The binder covers a patch of the sulfurtransferase TusA where two loops meet two helices. Exposed leucines and prolines make much of this surface hydrophobic, with acidic and basic side chains among them. The binder is an antibody Fv with a heavy chain (HC) and a light chain (LC). Every structure and binding outcome here is a prediction, with no measurement behind it.

Target: MTQEAETLDALGLLCPLPVLKARKRLKAMPAGSLLRVLADDPAAIVDVPHFCSESGHELIGMEEAADHHVYLIRKNGGT

Starting antibody: VH: QVQLQQSGPELVRPGVSVKISCKGSGYTFADSYIHWVKQSHAESLEWIGVIVPPGGVTNYNQKFKDKATMTVDISSSTAYLELARLTSEDSAIYYCARIEPYEIELEYWGQGTLVTVSS VL: DIVMTQTPKFLLVSAGDKVTITCKASQSVEDALTWYQQKPGQSPKLLIYYSSERYTGVPDRFTGSGYGTDFTFTISTVQAEDLAVYFCQQSFRAPATFGGGTKVEIK

This is the structural model for those sequences.
Amino acid sequence: MTQEAETLDALGLLCPLPVLKARKRLKAMPAGSLLRVLADDPAAIVDVPHFCSESGHELIGMEEAADHHVYLIRKNGGT
Amino acid sequence: QVQLQQSGPELVRPGVSVKISCKGSGYTFADSYIHWVKQSHAESLEWIGVIVPPGGVTNYNQKFKDKATMTVDISSSTAYLELARLTSEDSAIYYCARIEPYEIELEYWGQGTLVTVSS
Amino acid sequence: DIVMTQTPKFLLVSAGDKVTITCKASQSVEDALTWYQQKPGQSPKLLIYYSSERYTGVPDRFTGSGYGTDFTFTISTVQAEDLAVYFCQQSFRAPATFGGGTKVEIK
């Protein structure tokens, strides 16, 4: 049975809180799992790619919505 | 060494605009974000907003949305704060502050720019 | 906006005294609470982040605690060099907001 991407709602939170919460969530997830992070602090544009690079998780993509971004992260992808 | 060097003090009359600069060195400008803070009195600090150098994306404190404009110039590693239609209430020290990415809450502050609006 | 109510506004103390400053948030900010020190003529300096984590190089006499709405900052044995204004700041939700400051003077 394949799990769909898990969602972390970090809307309204100031950085670095979205990536700190993402780190905690990813720790509990199986390798290869997907996490969607919703964030509207523009600092996340810098924070999320940096977090993925330093942690060894894969940033699959960043999607712009009207008033926020959606970051798709794969646990341990690419390392 | 990370350094934030702000432009010098401004003494201006009411009704004009000023533009404060904040030049960063010792780090990759596009890898951080810049906050601006107003200090009206020794015990009064207010957050103006944050600007992210890639794309120049901003988030303003609504109190300042009609007063302040934040911009960046990545090629010169410089952030700017423009204050419009100055009044005596705008007299303050204005600081820029750089935040490092997520893992360590390292903050570096500029020395402050005094703006004095004389009547 | 989240209102940060900081008390007291002023303390006059002797060297060696314990200083206690409190901040109360109008709604939960979890642990996203920062304490700054500002000495006369200087920029603010980060002392404590995430309620209780000391910034690099900050002496052990500076401590912070709290979660949610009620936060405490303590200088266990105040020194003459600690003459400053101290601020709390929440960075949980925009706009980030500061407490009204506490001026600490040494007799």

Numbering is sequential along each chain rather than following an antibody scheme. Antibody residues carry HC or LC, and unprefixed residues are the target's. At the start, the HC lies over P42, the helix from A43 to F51, and V19. The LC covers the L11–L14 loop and the helical residues L17, L20 and K21. Each candidate is built on the incumbent, the best design so far, and compared with it.

## Candidate 1

With HC I99Q/Y102F, the modelled interaction gets stronger. HC I99 has no steady target contact, whereas the glutamine brushes C15 and P16. HC F102 keeps the tyrosine's packing on V19, H50 and F51 and adds E54, so this partly hydrophobic site seems not to need a hydroxyl. Elsewhere, HC V52 reaches V46 and HC N59 hydrogen-bonds to D41. Either mutation could be responsible, and both enter the incumbent.

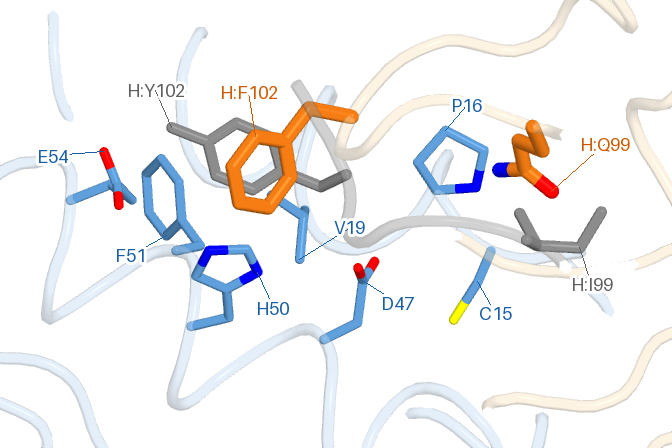
HC I99Q/Y102F beside C15, P16, V19, H50 and F51, with old side chains gray, new ones orange and target residues blue. In every panel, a dashed line is a polar contact in that particular model; some don't hold up in repeat predictions, and the text doesn't count them.

## Candidate 2

HC F102I/LC F92Y ranks worse. HC I102 still meets V19, H50 and F51, and its backbone hydrogen-bonds to D47, but it loses E54. LC Y92 makes the same contacts as the phenylalanine. A branched side chain may fill the HC 102 site less well than a flat ring. The incumbent stays.

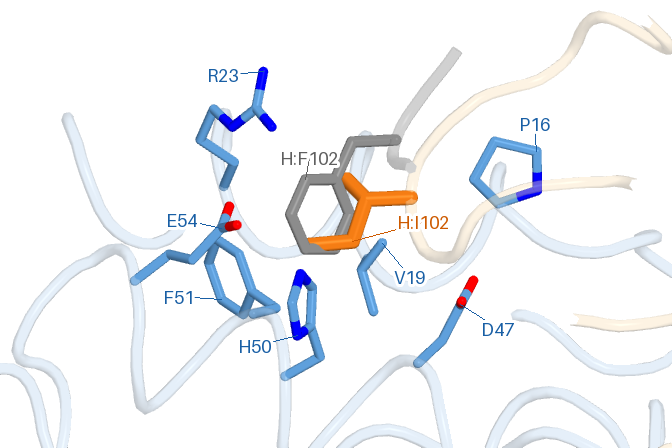
HC F102I among V19, D47, H50, F51 and E54.

## Candidate 3

HC P101M/LC F92Y is a predicted gain and becomes the incumbent. HC M101 rests on H50, as the proline does. LC Y92 retains the packing on L13 and L17 and the backbone hydrogen bond with L14. These unchanged contacts leave the gain unexplained, although the result points to HC F102I as the likelier problem in candidate 2.

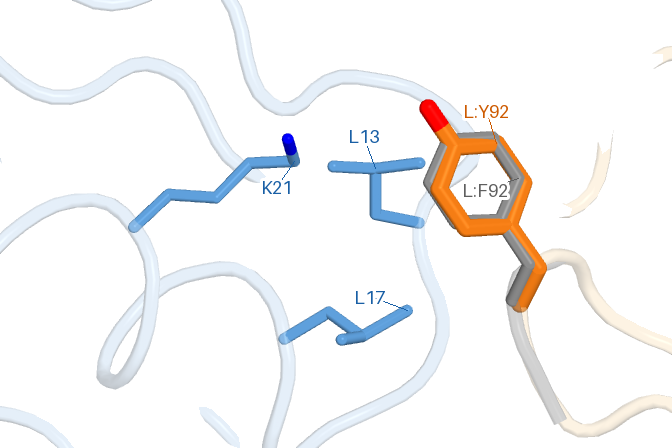
LC F92Y next to L13, L17 and K21.

## Candidate 4

LC A32V/A94G ranks higher. LC A32 only grazes L17, while the larger valine packs against it, a natural hydrophobic pairing. LC G94 gives up the alanine's contact with L14 but forms a backbone hydrogen bond with G12, perhaps because the loops can approach more closely. HC W47 also loses L14. Both mutations are carried forward, their separate contributions unknown.

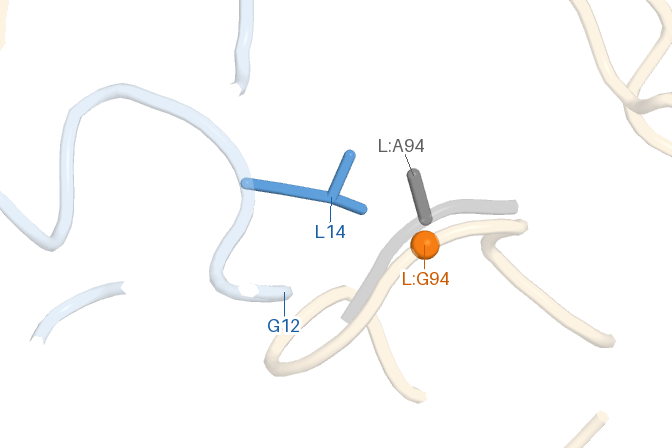
LC A94G facing G12 and L14.

## Candidate 5

HC P54S/LC Y92L leaves the ranking essentially unchanged. Proline and serine at HC 54 both skim V46. LC L92 preserves the contacts with L13, L14 and L17, suggesting that this position needs hydrophobic reach more than an aromatic ring. Neither mutation is kept.

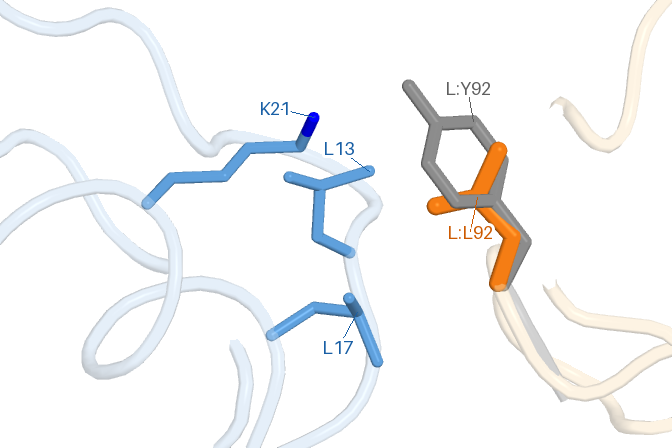
LC Y92L alongside L13, L17 and K21.

## Candidate 6

HC V57Y/E103K is expected to help. In the incumbent, HC V57 contacts only P42, whereas the tyrosine spreads across P42, I45 and V46, a nonpolar surface suited to a broad ring. HC 103 reverses its charge but remains at the fringe of P16. The added packing is the more visible explanation, though a charge effect cannot be excluded. This pair joins the incumbent.

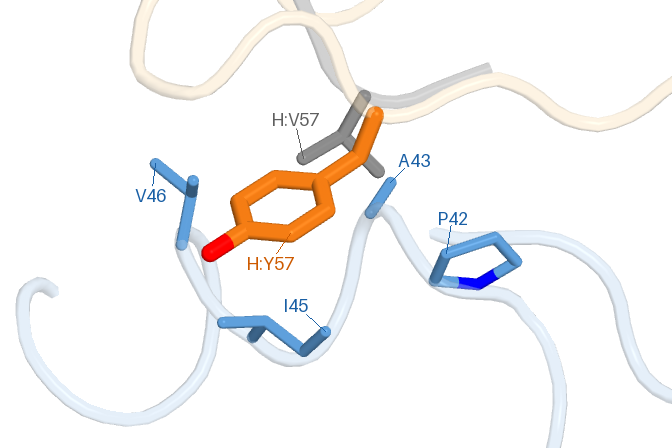
HC V57Y against P42, A43, I45 and V46.

## Candidate 7

The modelled interaction gets weaker with HC F102W/LC P95M. HC F102 now sits against V19, D47, H50 and F51. Tryptophan keeps these, adds P16 and hydrogen-bonds to E54, while LC 95 stays marginal to L14. However, HC N59 loses its bond to D41 and LC R93 leaves L13. The larger ring may shift the fit, or losing the proline may loosen the LC loop. The candidate is dropped.

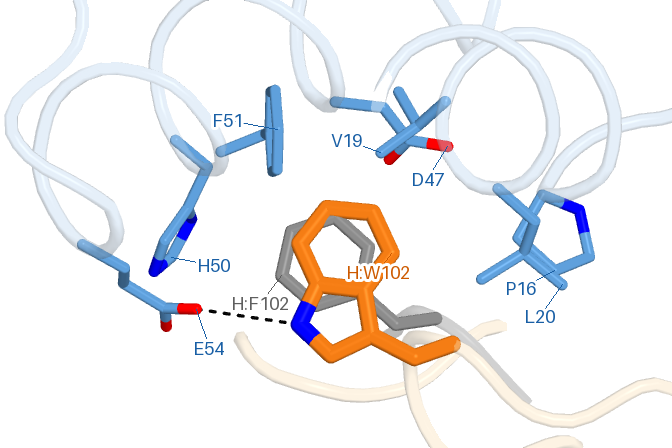
HC F102W amid P16, V19, D47, H50, F51 and E54.

## Candidate 8

LC Y50K/S91F ranks lower and is set aside. LC Y50 lightly touches L20, but the lysine finds no lasting partner. LC S91 grazes L14 and L17, whereas phenylalanine packs on L14 alone. Possible costs are a positive charge near a leucine and a bulky ring in space that suits serine.

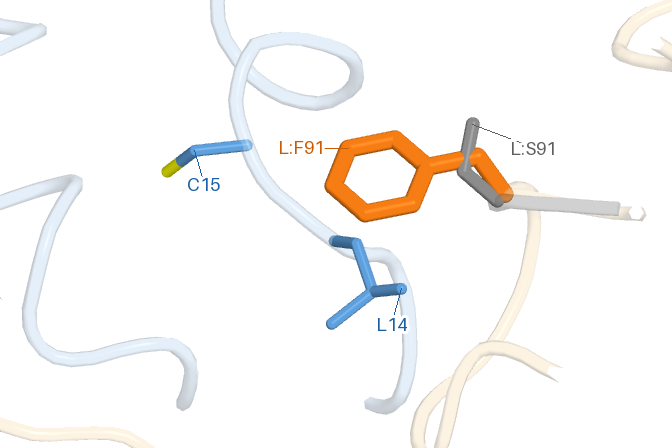
LC S91F near L14 and C15.

## Candidate 9

HC Y33I/Y57N gives a predicted loss. HC Y33 both packs against D47 and hydrogen-bonds to it; isoleucine has no hydroxyl to offer and contacts A43 instead. HC N57 holds P42 and I45 but loses V46, and the bond from HC N59 to D41 disappears. Either removed ring could matter, and the incumbent keeps both.

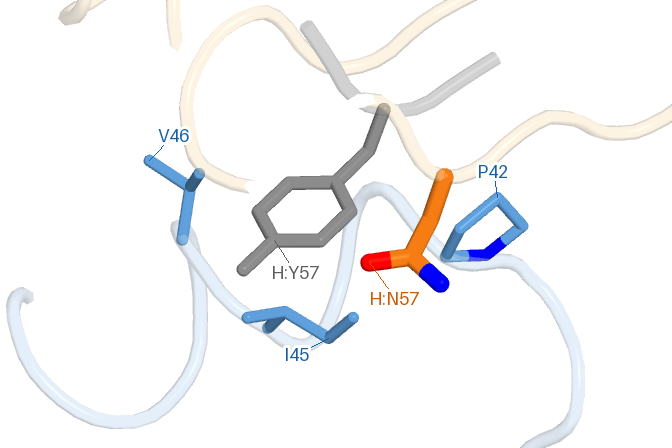
HC Y57N beside P42, I45 and V46.

## Candidate 10

HC F102Y/LC Y92W is expected to hurt. HC Y102 hydrogen-bonds to the backbone of F51 but no longer packs on D47. LC W92 extends to K21 while keeping the tyrosine's contacts, and LC R93 moves from L13 to G12. The result agrees with candidate 1 in favoring phenylalanine at HC 102, though neither isolates that choice. The incumbent stands.

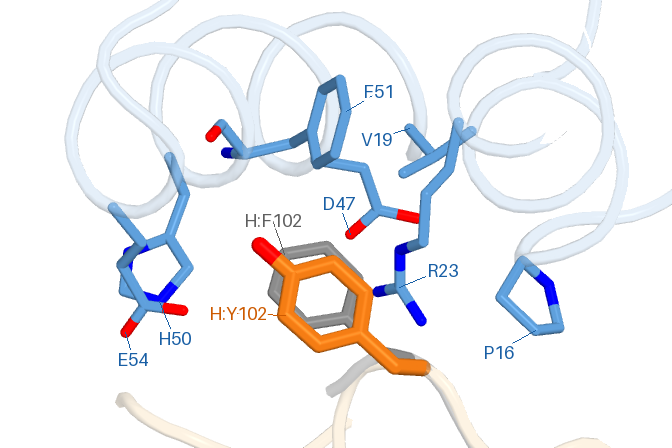
HC F102Y with V19, D47, H50, F51 and E54.

## Candidate 11

HC N59M/K103E ranks worse and is not retained. Methionine keeps the asparagine's contact with P42 and adds L14, but cannot donate its hydrogen bond to D41. HC E103 is as peripheral to P16 as the lysine. The lost bond is a plausible cause, as is the restored negative charge.

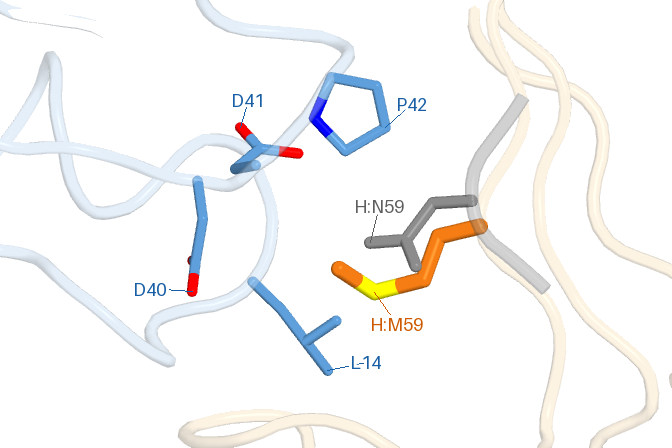
HC N59M near L14, D40, D41 and P42.

## Candidate 12

For HC N59I/LC V32F, the prediction is a loss. HC I59 packs on L14, C15 and P42, again sacrificing the D41 hydrogen bond. LC F32 meets L17, as valine does. HC Y33 and HC W47 gain packing, but HC I104 loses P16 and LC G94 loses its bond with G12. Together with candidate 11, this suggests that hydrophobic contact at HC 59 is a poor trade for a polar partner to D41. The incumbent is unchanged.

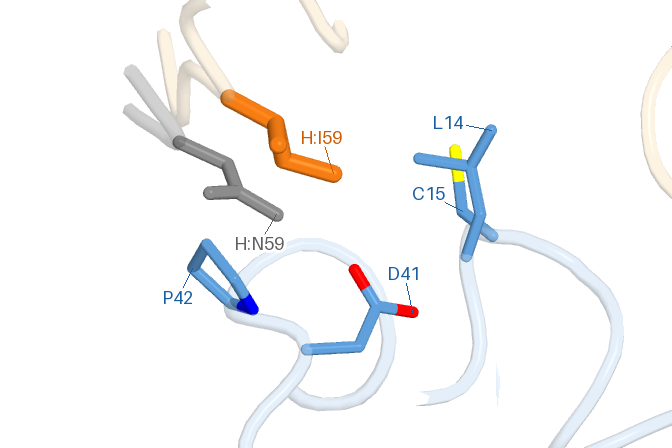
HC N59I among L14, C15, D41 and P42.

## Candidate 13

LC S91W/Y92V weakens the modelled interaction. In place of serine's light contacts, LC W91 packs on L14 and hydrogen-bonds to the C15 backbone. The shorter LC V92 keeps L17 and the L14 backbone bond but loses L13. That gap may be the cost, or LC 91 may lack room for a ring, as candidate 8 also suggests. Both mutations are discarded.

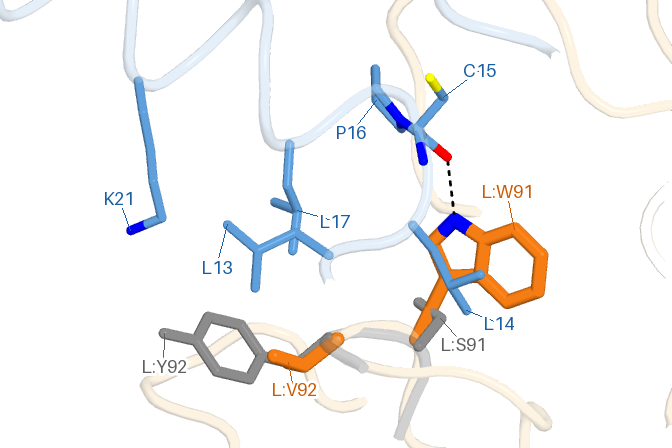
LC S91W/Y92V along L13, L14, C15, P16 and L17.

## Candidate 14

HC V52W/LC G94Q ranks far lower. HC V52 packs on A43 and V46, but tryptophan retains only V46, and HC Y33 loses its packing on D47. LC Q94 keeps the G12 backbone bond, packs on G12 and L14, and hydrogen-bonds to D40 and the L13 backbone. These additions do not rescue the design, possibly because bulk at either position displaces its neighbors. The incumbent remains.

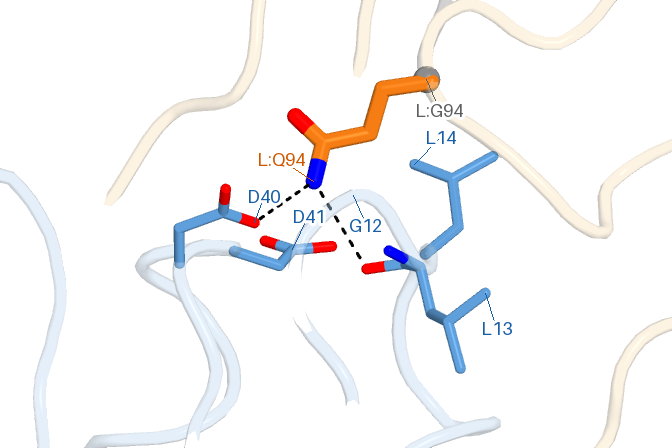
LC G94Q beside G12, L13, L14, D40 and D41.

## Candidate 15

A predicted loss follows LC G94V/A96V. LC V94 preserves the G12 bond and adds packing on L14, while LC 96 only brushes L14 with either side chain. No lost contact explains the result. Glycine may allow a loop shape that residues with side chains adopt less easily, which would also fit candidates 4 and 14. The pair is left behind.

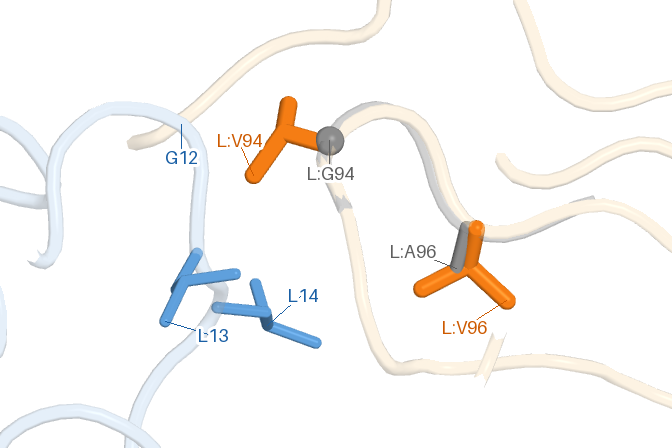
LC G94V/A96V facing G12, L13 and L14.

## Candidate 16

HC Y57W/LC Y92V ranks below the incumbent, which stays. Despite its size, HC W57 covers P42 and I45 but misses V46. LC V92 keeps its backbone bond with L14 but here packs on neither L13 nor L17. Both positions lose hydrophobic coverage, so either could account for the decline.

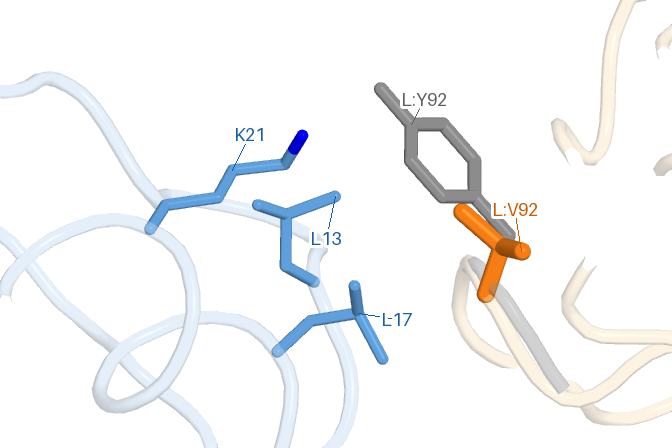
LC Y92V near L13, L17 and K21.

## Candidate 17

LC Y92F/A96S makes no appreciable difference to the ranking and is not adopted. LC F92 reproduces the tyrosine's contacts, and LC S96, like alanine, just grazes L14. The hydroxyl at LC 92 appears dispensable, which hints that HC P101M supplies the predicted gain in candidate 3.

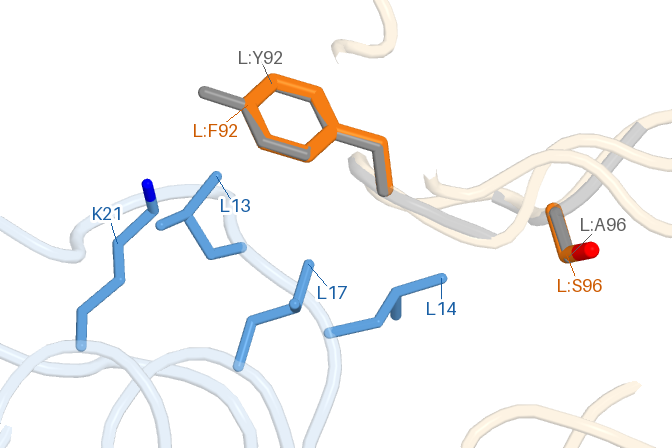
LC Y92F/A96S with L13, L14, L17 and K21.

## The resulting design

Candidate 6 is the best overall. It carries HC V57Y/I99Q/P101M/Y102F/E103K and LC A32V/F92Y/A94G, ranks far higher than the starting antibody, and has a confidently predicted interface.

Final sequence: VH: QVQLQQSGPELVRPGVSVKISCKGSGYTFADSYIHWVKQSHAESLEWIGVIVPPGGYTNYNQKFKDKATMTVDISSSTAYLELARLTSEDSAIYYCARQEMFKIELEYWGQGTLVTVSS VL: DIVMTQTPKFLLVSAGDKVTITCKASQSVEDVLTWYQQKPGQSPKLLIYYSSERYTGVPDRFTGSGYGTDFTFTISTVQAEDLAVYFCQQSYRGPATFGGGTKVEIK

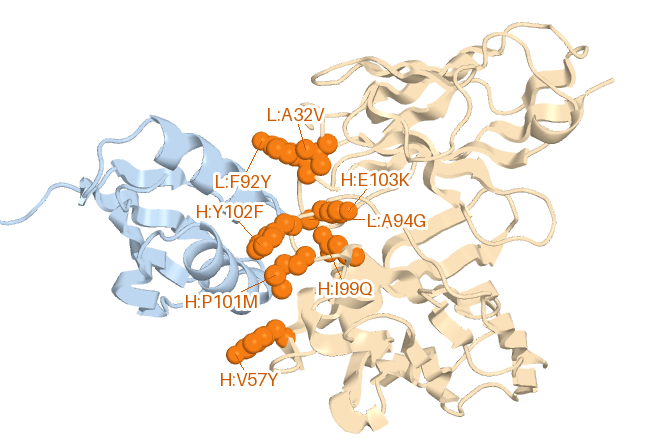
The whole final complex, with TusA pale blue, the antibody pale orange and side chains that differ from the start as orange spheres.

## What TusA wants from a binder

The predictions favor well-fitted hydrophobic side chains, although paired mutations leave each individual preference an inference. HC F102 suits the site formed by V19, H50 and F51, with HC M101 on H50 and HC I104 on P16. HC Y57 spans P42, I45 and V46, beside a compact HC V52 on A43 and V46. LC V32 covers L17, and LC 92 needs enough reach for both L13 and L17, which tyrosine, phenylalanine and leucine provide.

The favored design also gives charged target residues partners: HC Y33 for D47, HC N59 for D41, and LC E30, which forms a salt bridge with K21. The target's loop backbone accepts or donates hydrogen bonds too, with LC R93 at L11, LC G94 at G12, LC Y92 at L14 and HC Q99 at C15.

The predictions argue against hydrophobic replacements for HC N59, valine at LC 92, rings at LC 91, and replacing LC G94. Tryptophan appears only in lower-ranked candidates, even where it adds contacts, so fit seems to matter more on this surface than size.